# Nanobody substitutions against a ribbon-helix-helix antitoxin

The starting design is a 113-residue nanobody directed at an Actinomycetaceae ribbon-helix-helix antitoxin protein, possibly a single domain of it. All structures and effects here are computed predictions and may not reflect real binding.

Target sequence: MLTYNELTRGGTMDRDSLYDAARQALSREGHEDGGPGFRLDCVDAVTRWVVAVAVEKAAATTLLDADIQGASTVEDLVDLADVQTQAADRRAGA

Starting nanobody: DVQLQASGGGSVQAGGSLRLSCVASQNVSRLISVGWYRQVPGSQRERVALIYGERTALAGSVEGRFTISRDNAKNSIYLQMNNLKPEDSAVYYCRAKTGTEYWGQGTQVTVSS

Predicted starting complex, target first:
């Protein structure tokens, strides 16, 4: 478990934690090569959803369904989590 | 395919500012994501700033100092870098993605103390 300082080190998002969550979710779904370039548009919808939920939980955010469907790689999901988290922080701070 | 041309690098003193530009050969509005990465020799490229759709994200080390923007009329992506520090010295690359990723050739930024 990462501390608050580790989660916010270098910014608002620890992308390594998100990649690890995605890799672990893919491993549980039978894909041992789940790195940043892993193609999500080549797996079934259940696998894509499970990985997206793992990223959502790790980032403590909610991704839009359209964004999840449009993501081509694990990196795209992590990027979406990053922009979504920063957008939410800006709304909360306003 | 998308071709990207980066420019605007140079040498500045710490505390100074630079604006990087990246011109795309296709409509920037049709790209899913665009961003800026940087790399020092011997290290992996690191993400600096990203636009995904209409939303932006900045690396924590540059938040409050850098701003990313897009000008669709000029097919350009910009990185405004303020309050530069020596640790910002790197080759800066623009990146575009629409399923396949495309990279610019890079532009050197050197910040002296």
């Amino acid at each position: 478990m990462l501390t608050y300082n580790e989660l916010t080190r270098g910014g608002t998002m620890d992308r390594d934690s998100l990649y690890d969550a995605a890799r672990q979710a893919l491993s549980r779904e039978g894909h041992e090569d789940g790195g940043p370039g892993f193609r999500l548009d080549c797996v079934d919808a259940v696998t894509r959803w499970v990985v997206a939920v793992a990223v959502e939980k790790a980032a403590a955010t909610t991704l839009l369904d359209a964004d999840i469907q449009g993501a081509s790689t694990v990196e795209d999901l992590v990027d979406l989590a990053d922009v979504q988290t920063q957008a939410a922080d800006r709304r909360a701070g306003a | 395919d998308v071709q990207l041309q980066a420019s605007g690098g140079g040498s500045v003193q710490a505390g100074g500012s630079l604006r990087l530009s990246c011109v795309a050969s296709q409509n920037v509005s049709r790209l899913i994501s665009v961003g800026w990465y940087r790399q020092v020799p011997g290290s992996q490229r690191e993400r600096v700033a990203l636009i995904y759709g209409e939303r932006t994200a900045l690396a924590g080390s540059v938040e409050g100092r850098f701003t990313i923007s897009r000008d669709n009329a000029k097919n350009s992506i910009y990185l405004q870098m303020n309050n530069l520090k020596p640790e910002d010295s790197a080759v800066y690359y623009c990146r575009a993605k629409t399923g396949t990723e495309y990279w610019g050739q890079g532009t050197q930024v050197t910040v002296s103390s």

Numbering is sequential along each chain, rather than by an antibody scheme. The nanobody sits mainly against an acidic helical stretch of the target. In CDR2, Leu50, Tyr52, Arg55 and Ala57 surround target Val83, while CDR3 residues Arg95 and Lys97 pair with target Glu75 and Asp76. Framework Arg47 forms a salt bridge with target Asp82 and lies near the like-charged target Arg15.

Each variant is built on and compared with the template, meaning the best design so far. Substituted residues always belong to the binder.

## Leu58 to Val

Leu58, in CDR2, hydrogen-bonds through its backbone to target Gln86. Valine likely makes the binder far looser than the template, and no reliable complex emerges. A backbone bond does not explain this sensitivity, though valine's branching near the main chain may disturb the local conformation.

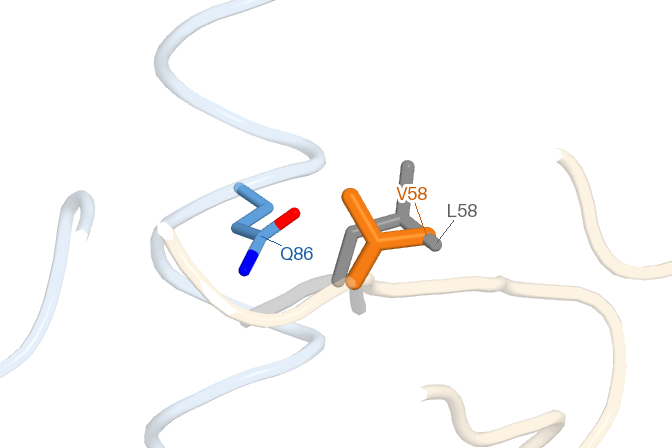
Leu58 to Val is overlaid on the template's pose near Gln86, with the old side chain gray, the new one orange and target residues blue. Each close-up shows one of several predicted models, with close polar atoms joined by dashes; some don't hold up in repeat predictions, and the text doesn't count them.

## Arg55 to Leu

Arg55 forms a salt bridge with target Asp67, hydrogen-bonds to Gln84 and rests against Val83. Modelled with the target, the leucine variant appears to be a stronger binder. Leu55 gives up the polar bonds and lies against target Val83, Gln84 and Ala87, suggesting that nonpolar contact is worth more on this patch. It becomes the template.

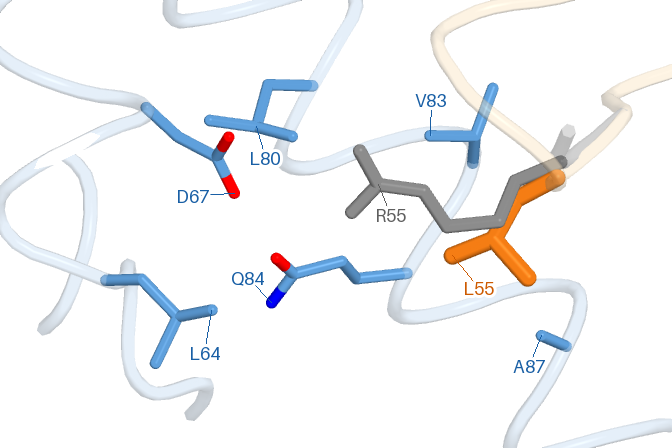
Arg55 to Leu is shown with target Asp67, Val83, Gln84 and Ala87.

## Tyr52 to Met, Leu55 to Ala, Lys97 to Leu

Tyr52 covers target Asp76, Asp79, Leu80 and Val83, and Leu55 adjoins it on Val83. Lys97 hydrogen-bonds to target Thr73 and pairs with Asp76. The combination is predicted to reduce affinity sharply, leaving no dependable pose. Losing the ring, the leucine's bulk or the charge could each contribute.

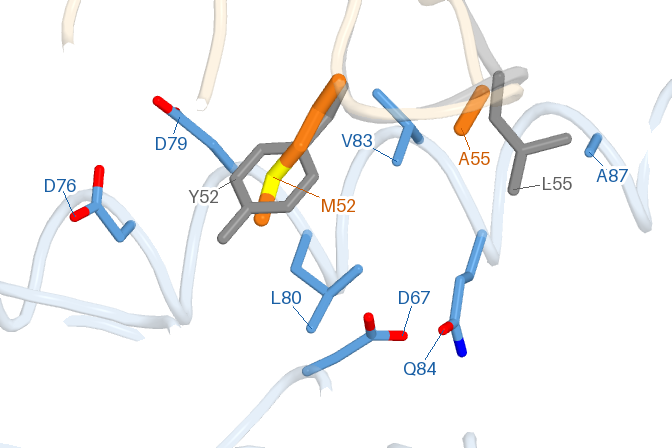
Tyr52 to Met and Leu55 to Ala are overlaid on the template's pose near target Leu80, Val83 and Ala87.

## Leu55 to Gln, Ala57 to Asn, Arg95 to Phe

Leu55 and Ala57 flank target Val83, with Ala57 also meeting Asp82 and Gln86. Arg95 pairs with target Glu75. These substitutions likely loosen binding greatly, and the binder's placement becomes uncertain. They plausibly mismatch both surfaces, putting amides on a nonpolar patch and an uncharged ring beside an acid.

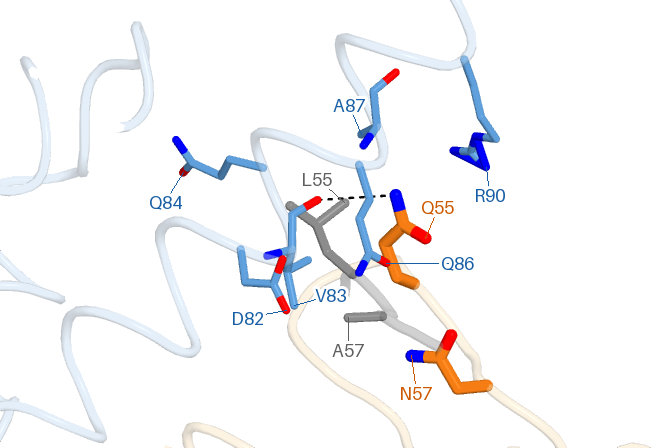
Leu55 to Gln and Ala57 to Asn are shown with target Asp82, Val83 and Gln86.

## Ile32 to Leu, Tyr52 to Phe, Ala57 to Thr

Ile32, in CDR1, grazes target Gly70 and Ser72, while Tyr52 and Ala57 lie against the helix bearing Val83. In the model, this variant looks like a much weaker binder, without a settled pose. The missing tyrosine hydroxyl or crowding at position 57 may matter, but neither is isolated.

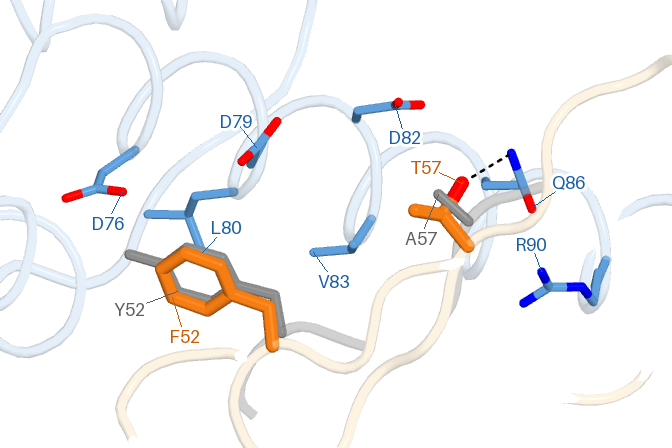
Tyr52 to Phe and Ala57 to Thr are shown with target Asp76, Val83 and Gln86.

## Leu50 to Glu, Leu55 to His, Ala57 to Thr

All three original side chains touch target Val83, and Leu50 also meets Asp79. The expected effect is a large loss of affinity, with no trustworthy complex. Glutamate could repel target Asp79, and the whole set makes the cover over Val83 more polar.

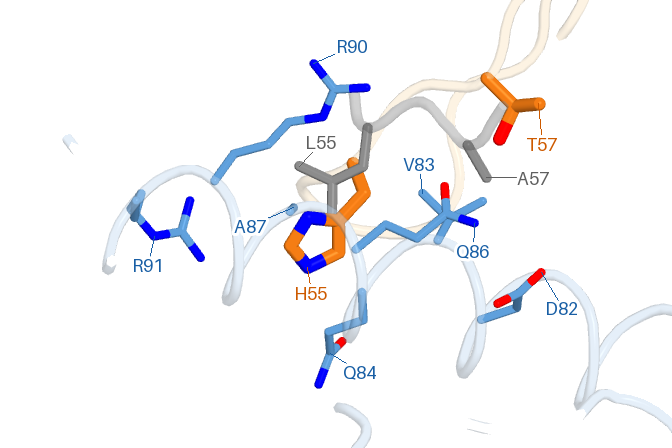
Leu55 to His and Ala57 to Thr are shown with target Val83, Gln86 and Ala87.

## Leu55 to Lys, Thr56 to Val, Leu58 to Gln

Leu55 contacts target Val83, Gln84 and Ala87, while the backbones of Thr56 and Leu58 bond to target Arg90 and Gln86, respectively. The binder likely becomes far looser, and its docking is unresolved. Placing a charge on the nonpolar patch is one possible cause.

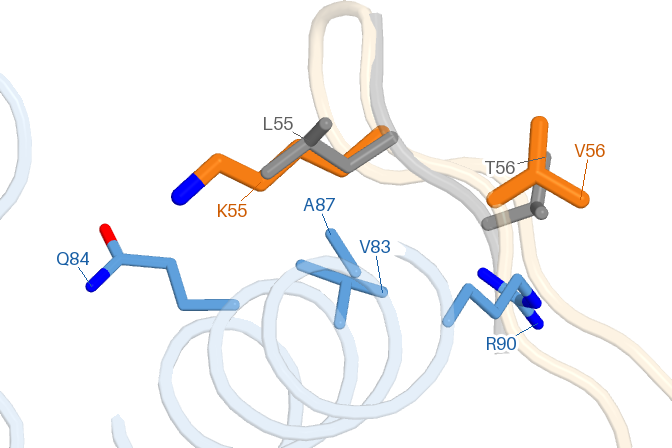
Leu55 to Lys and Thr56 to Val are overlaid on the template's pose near target Val83 and Arg90.

## Tyr52 to Trp, Arg95 to Leu, Thr98 to Ile

Tyr52 spans the target helix from Asp76 to Val83, Arg95 pairs with Glu75, and Thr98 brushes Ser72. The modelled variant seems a much weaker binder.

Trp52 keeps the tyrosine's contacts and adds target Gly70 and Ala71, but Leu95 and Ile98 make no lasting contact. Elsewhere, Ile32 settles against target Gly70, the Gly99 backbone bonds to target Arg39, and Lys97 gains target Asp79 while losing Thr73. The added contacts apparently cannot offset the losses, which include the Arg95 salt bridge.

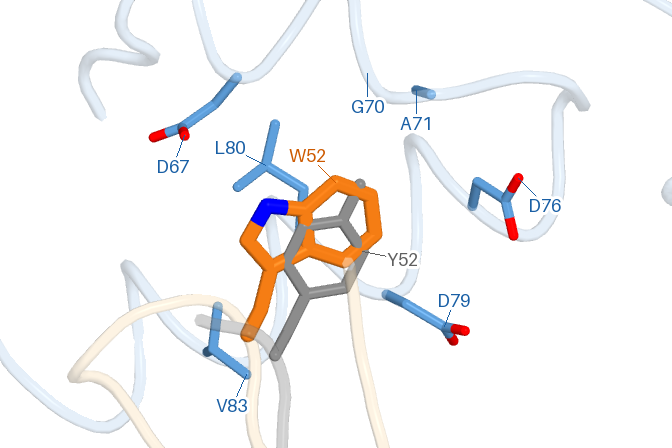
Tyr52 to Trp is shown with target Gly70, Ala71, Asp76 and Leu80.

## Tyr52 to Arg, Leu58 to Met, Lys97 to Leu

Tyr52 lies along the target helix, the Leu58 backbone bonds to Gln86, and Lys97 engages Thr73 and Asp76. This set is predicted to be strongly affinity-reducing and yields no clear binding position. Despite the nearby acids, arginine may replace the ring poorly, and Lys97's charge is also gone.

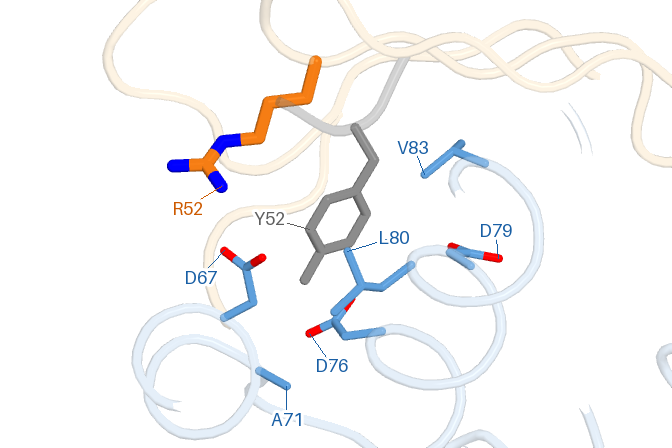
Tyr52 to Arg is overlaid on the template's pose near target Asp76, Asp79 and Leu80.

## Thr56 to Ala, Lys97 to Ala, Thr98 to Ile

Thr56 bonds through its backbone to target Arg90, Lys97 holds Thr73 and Asp76, and Thr98 skims Ser72. Replacing them likely leaves a far looser binder, which the model cannot place reliably. Alanine cannot make the lysine's polar bonds, a plausible part of the loss.

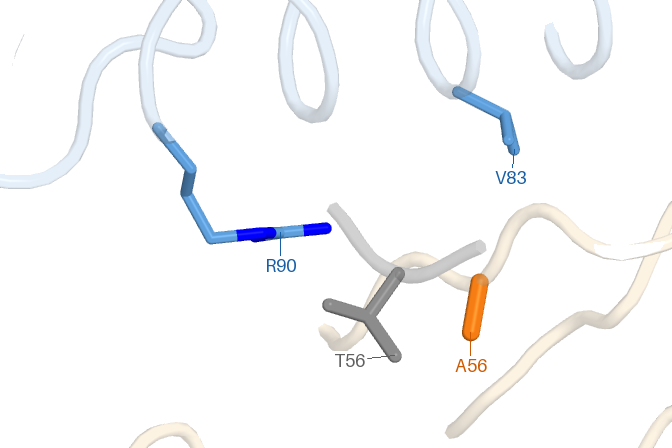
Thr56 to Ala is shown with target Val83 and Arg90.

## Leu50 to Arg, Tyr52 to Ile, Gly99 to Arg

Leu50 and Tyr52 share target Asp79 and Val83, while Gly99 only grazes target Arg39 and Ser72. As modelled, the variant appears much weaker and lacks a convincing pose. Disruption around Val83 could account for this, so it says little about Arg99 itself.

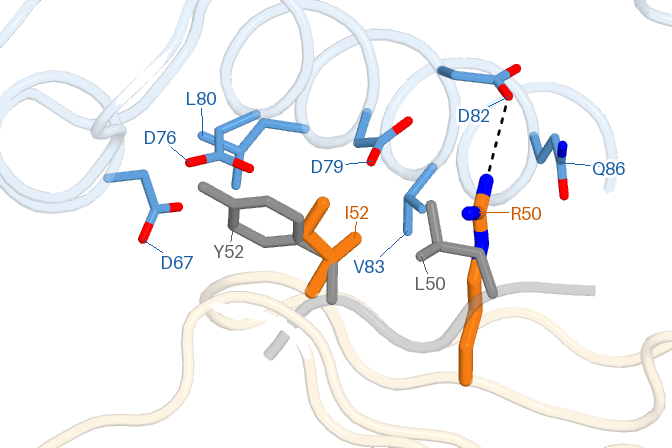
Tyr52 to Ile and Leu50 to Arg are shown with target Asp79, Leu80 and Val83.

## Leu50 to Lys, Leu55 to Phe, Lys97 to Arg

Both leucines touch target Val83, and Lys97 bonds to Thr73 and Asp76. The computed effect is a steep fall in affinity, with the complex poorly defined. Two substitutions preserve chemical character, so side-chain shape or the new charge at position 50 may be responsible.

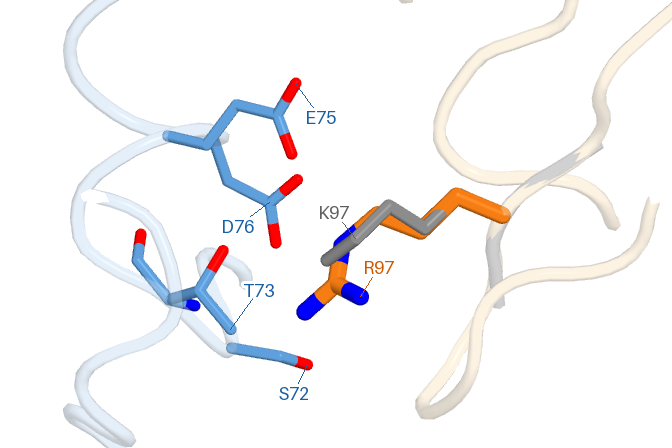
Lys97 to Arg is overlaid on the template's pose near target Thr73, Glu75 and Asp76.

## Ile32 to Phe

Ile32 makes only glancing contact with target Gly70 and Ser72. Phenylalanine likely leaves the binder neither tighter nor looser. The ring finds no steady partner, so apparently little is gained or lost. The template keeps Ile32.

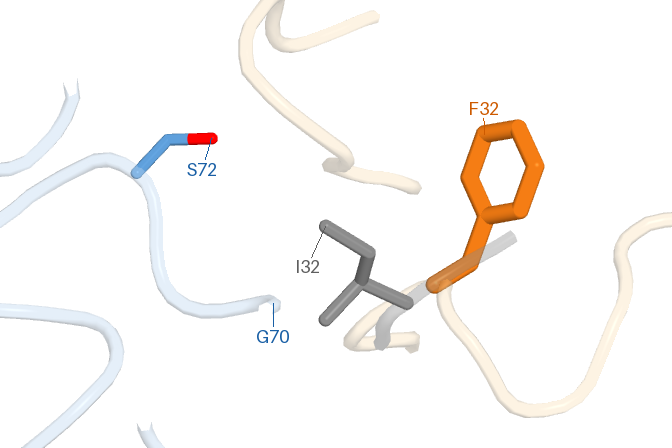
Ile32 to Phe is shown with target Gly70 and Ser72.

## Ala57 to Pro

Ala57 nestles against target Asp82, Val83 and Gln86. The proline variant is modelled as a much weaker binder, with no reliable placement. Its ring may crowd this site or distort the backbone between Thr56 and Leu58, which both hydrogen-bond to the target.

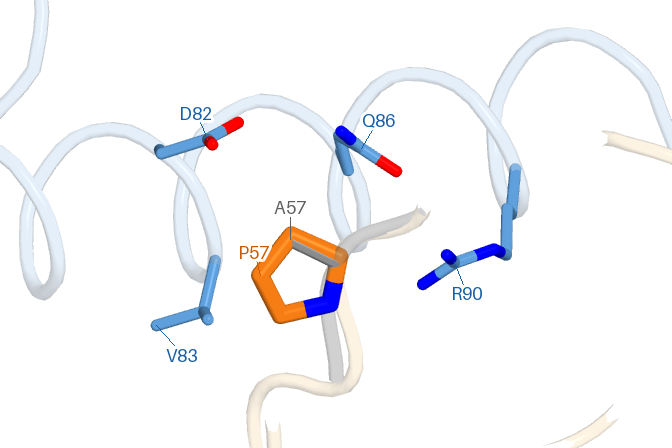
Ala57 to Pro is overlaid on the template's pose near target Asp82, Val83 and Gln86.

## Ile32 to Leu, Thr98 to Asp, Gly99 to Arg

All three residues lightly touch target Ser72, with Ile32 also near Gly70 and Gly99 near Arg39. Together the substitutions are predicted to enhance affinity.

Leu32 rests against target Asp76, and Asp98 still only brushes Ser72. Arg99 forms a salt bridge with target Asp41, despite approaching the positive Arg39. Extending the interface while leaving CDR2 intact probably helps, though the credit cannot be divided. All three enter the template.

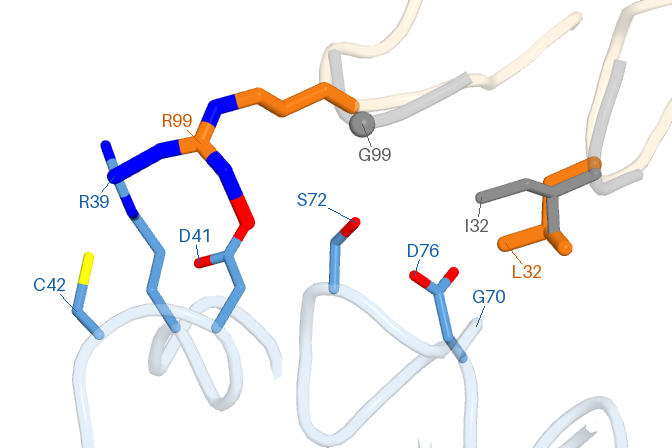
Gly99 to Arg and Ile32 to Leu are shown with target Arg39, Asp41 and Asp76.

## Leu50 to Arg, Tyr52 to Trp, Leu58 to Arg

Leu50 and Tyr52 cover target Asp79 and Val83, and the Leu58 backbone bonds to Gln86. This combination likely makes the binder far looser, and no credible pose results. The target's acidity does not seem to compensate for bulky, charged replacements around its nonpolar patch.

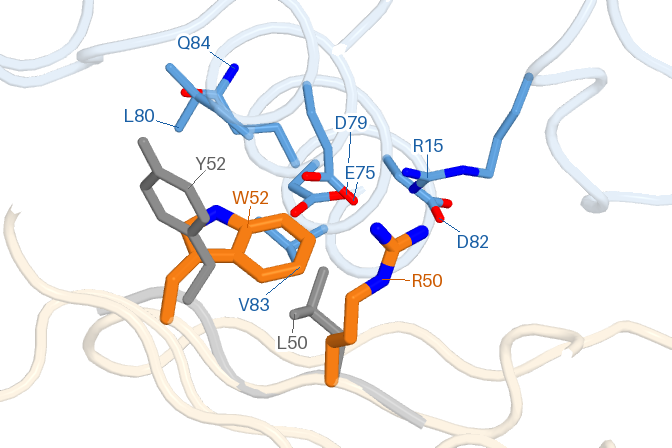
Tyr52 to Trp and Leu50 to Arg are overlaid on the template's pose near target Asp79 and Val83.

## Leu31 to Phe, Leu58 to Tyr, Thr100 to Asn

Leu31 in CDR1 and Thr100 in CDR3 have no persistent target contact, while Leu58 has its backbone bond to target Gln86. The modelled variant seems a stronger binder. Tyr58 keeps that bond, and Phe31 and Asn100 gain no steady partners, so the contacts do not explain the improvement. All three are carried forward.

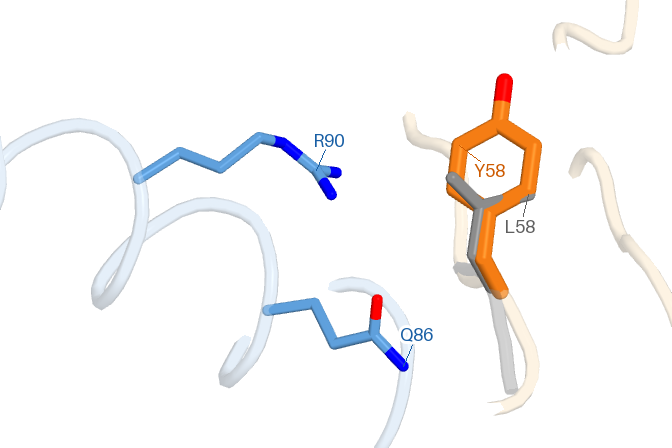
Leu58 to Tyr is shown with target Gln86 and Arg90.

## Thr56 to Leu, Tyr58 to Arg, Arg95 to Ser

Thr56 now bonds to target Arg90 through both backbone and side chain. Tyr58 bonds to target Gln86, and Arg95 pairs with Glu75. A large drop in affinity is expected, and the binding position is uncertain. Losing the hydroxyl at 56 and the charge at 95 could both contribute.

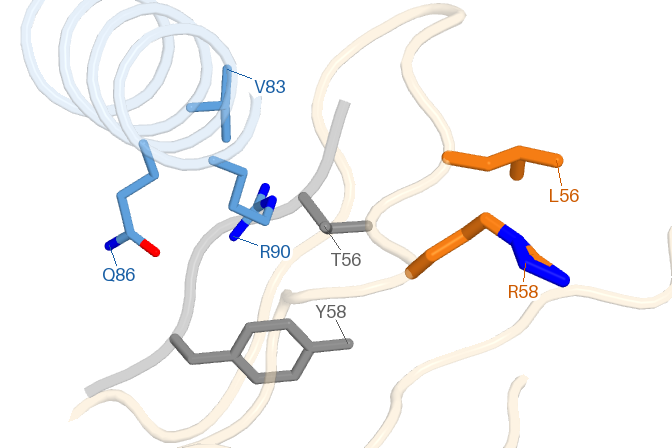
Thr56 to Leu and Tyr58 to Arg are overlaid on the template's pose near target Gln86 and Arg90.

## Leu32 to Met, Thr56 to Ser, Arg99 to Leu

Leu32 contacts target Asp76, and Thr56 bonds to Arg90. Arg99 pairs with target Asp41 and bonds through its backbone to Arg39. These substitutions likely make the binder far looser.

Met32 only skims target Gly70 and Asp76, Ser56 keeps just the backbone bond, and Leu99 merely grazes Ser72. Binder Glu101 is no longer close to the like-charged target Glu75, but that relief seems too small to offset the lost contacts.

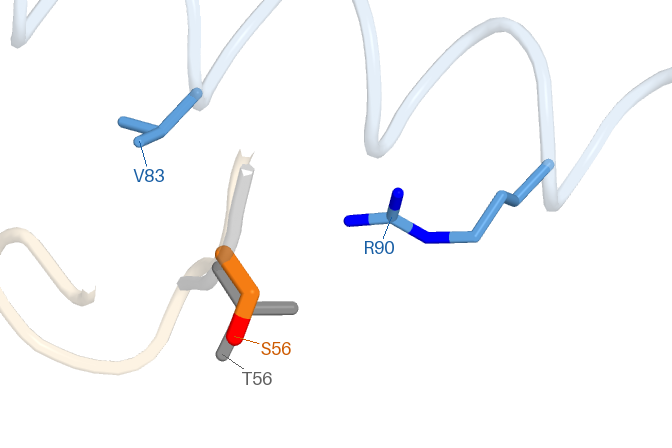
Thr56 to Ser is shown with target Val83 and Arg90.

## The final design

The best design carries Phe31, Leu32, Leu55, Tyr58, Asp98, Arg99 and Asn100. It is predicted to bind far better than the start, with a confidently modelled interface. Tyr52 now hydrogen-bonds to the backbone of target Asp76, and Arg47 pairs with target Glu75 and Asp79.

Final nanobody: DVQLQASGGGSVQAGGSLRLSCVASQNVSRFLSVGWYRQVPGSQRERVALIYGELTAYAGSVEGRFTISRDNAKNSIYLQMNNLKPEDSAVYYCRAKDRNEYWGQGTQVTVSS

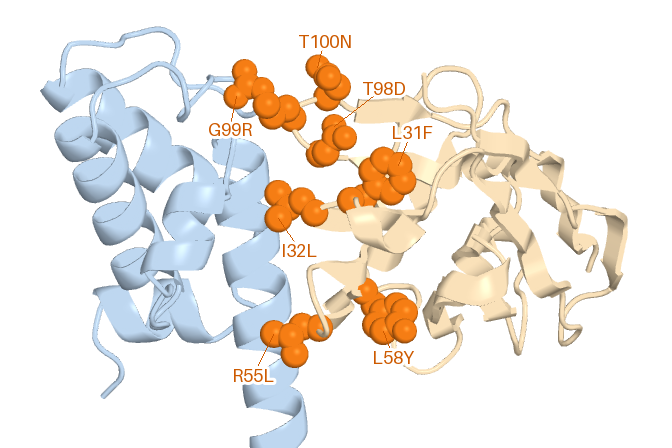
The final complex shows the target in pale blue, the binder in pale orange and the substituted side chains as orange spheres.

## What the target wants

The predictions favor an uncharged cover over target Val83: leucines at binder positions 50 and 55, tyrosine at 52 and a small alanine at 57. Leu55 is the only improvement traced to a single substitution. Beside this patch, they favor Thr56 bonding to target Arg90 and a backbone at 58 that reaches Gln86, with leucine or tyrosine there.

Positive charge is favored where it meets target acids: Arg47 at Glu75 and Asp79, Arg95 at Glu75, Lys97 at Asp76 and Arg99 at Asp41. Leu32 adds contact with target Asp76.

The predictions argue against proline at 57 and valine at 58, each damaging alone. Charge at 50, replacement of Tyr52 or Thr56, and removal of the CDR3 salt bridges also look unfavorable, although that evidence comes only from combined substitutions.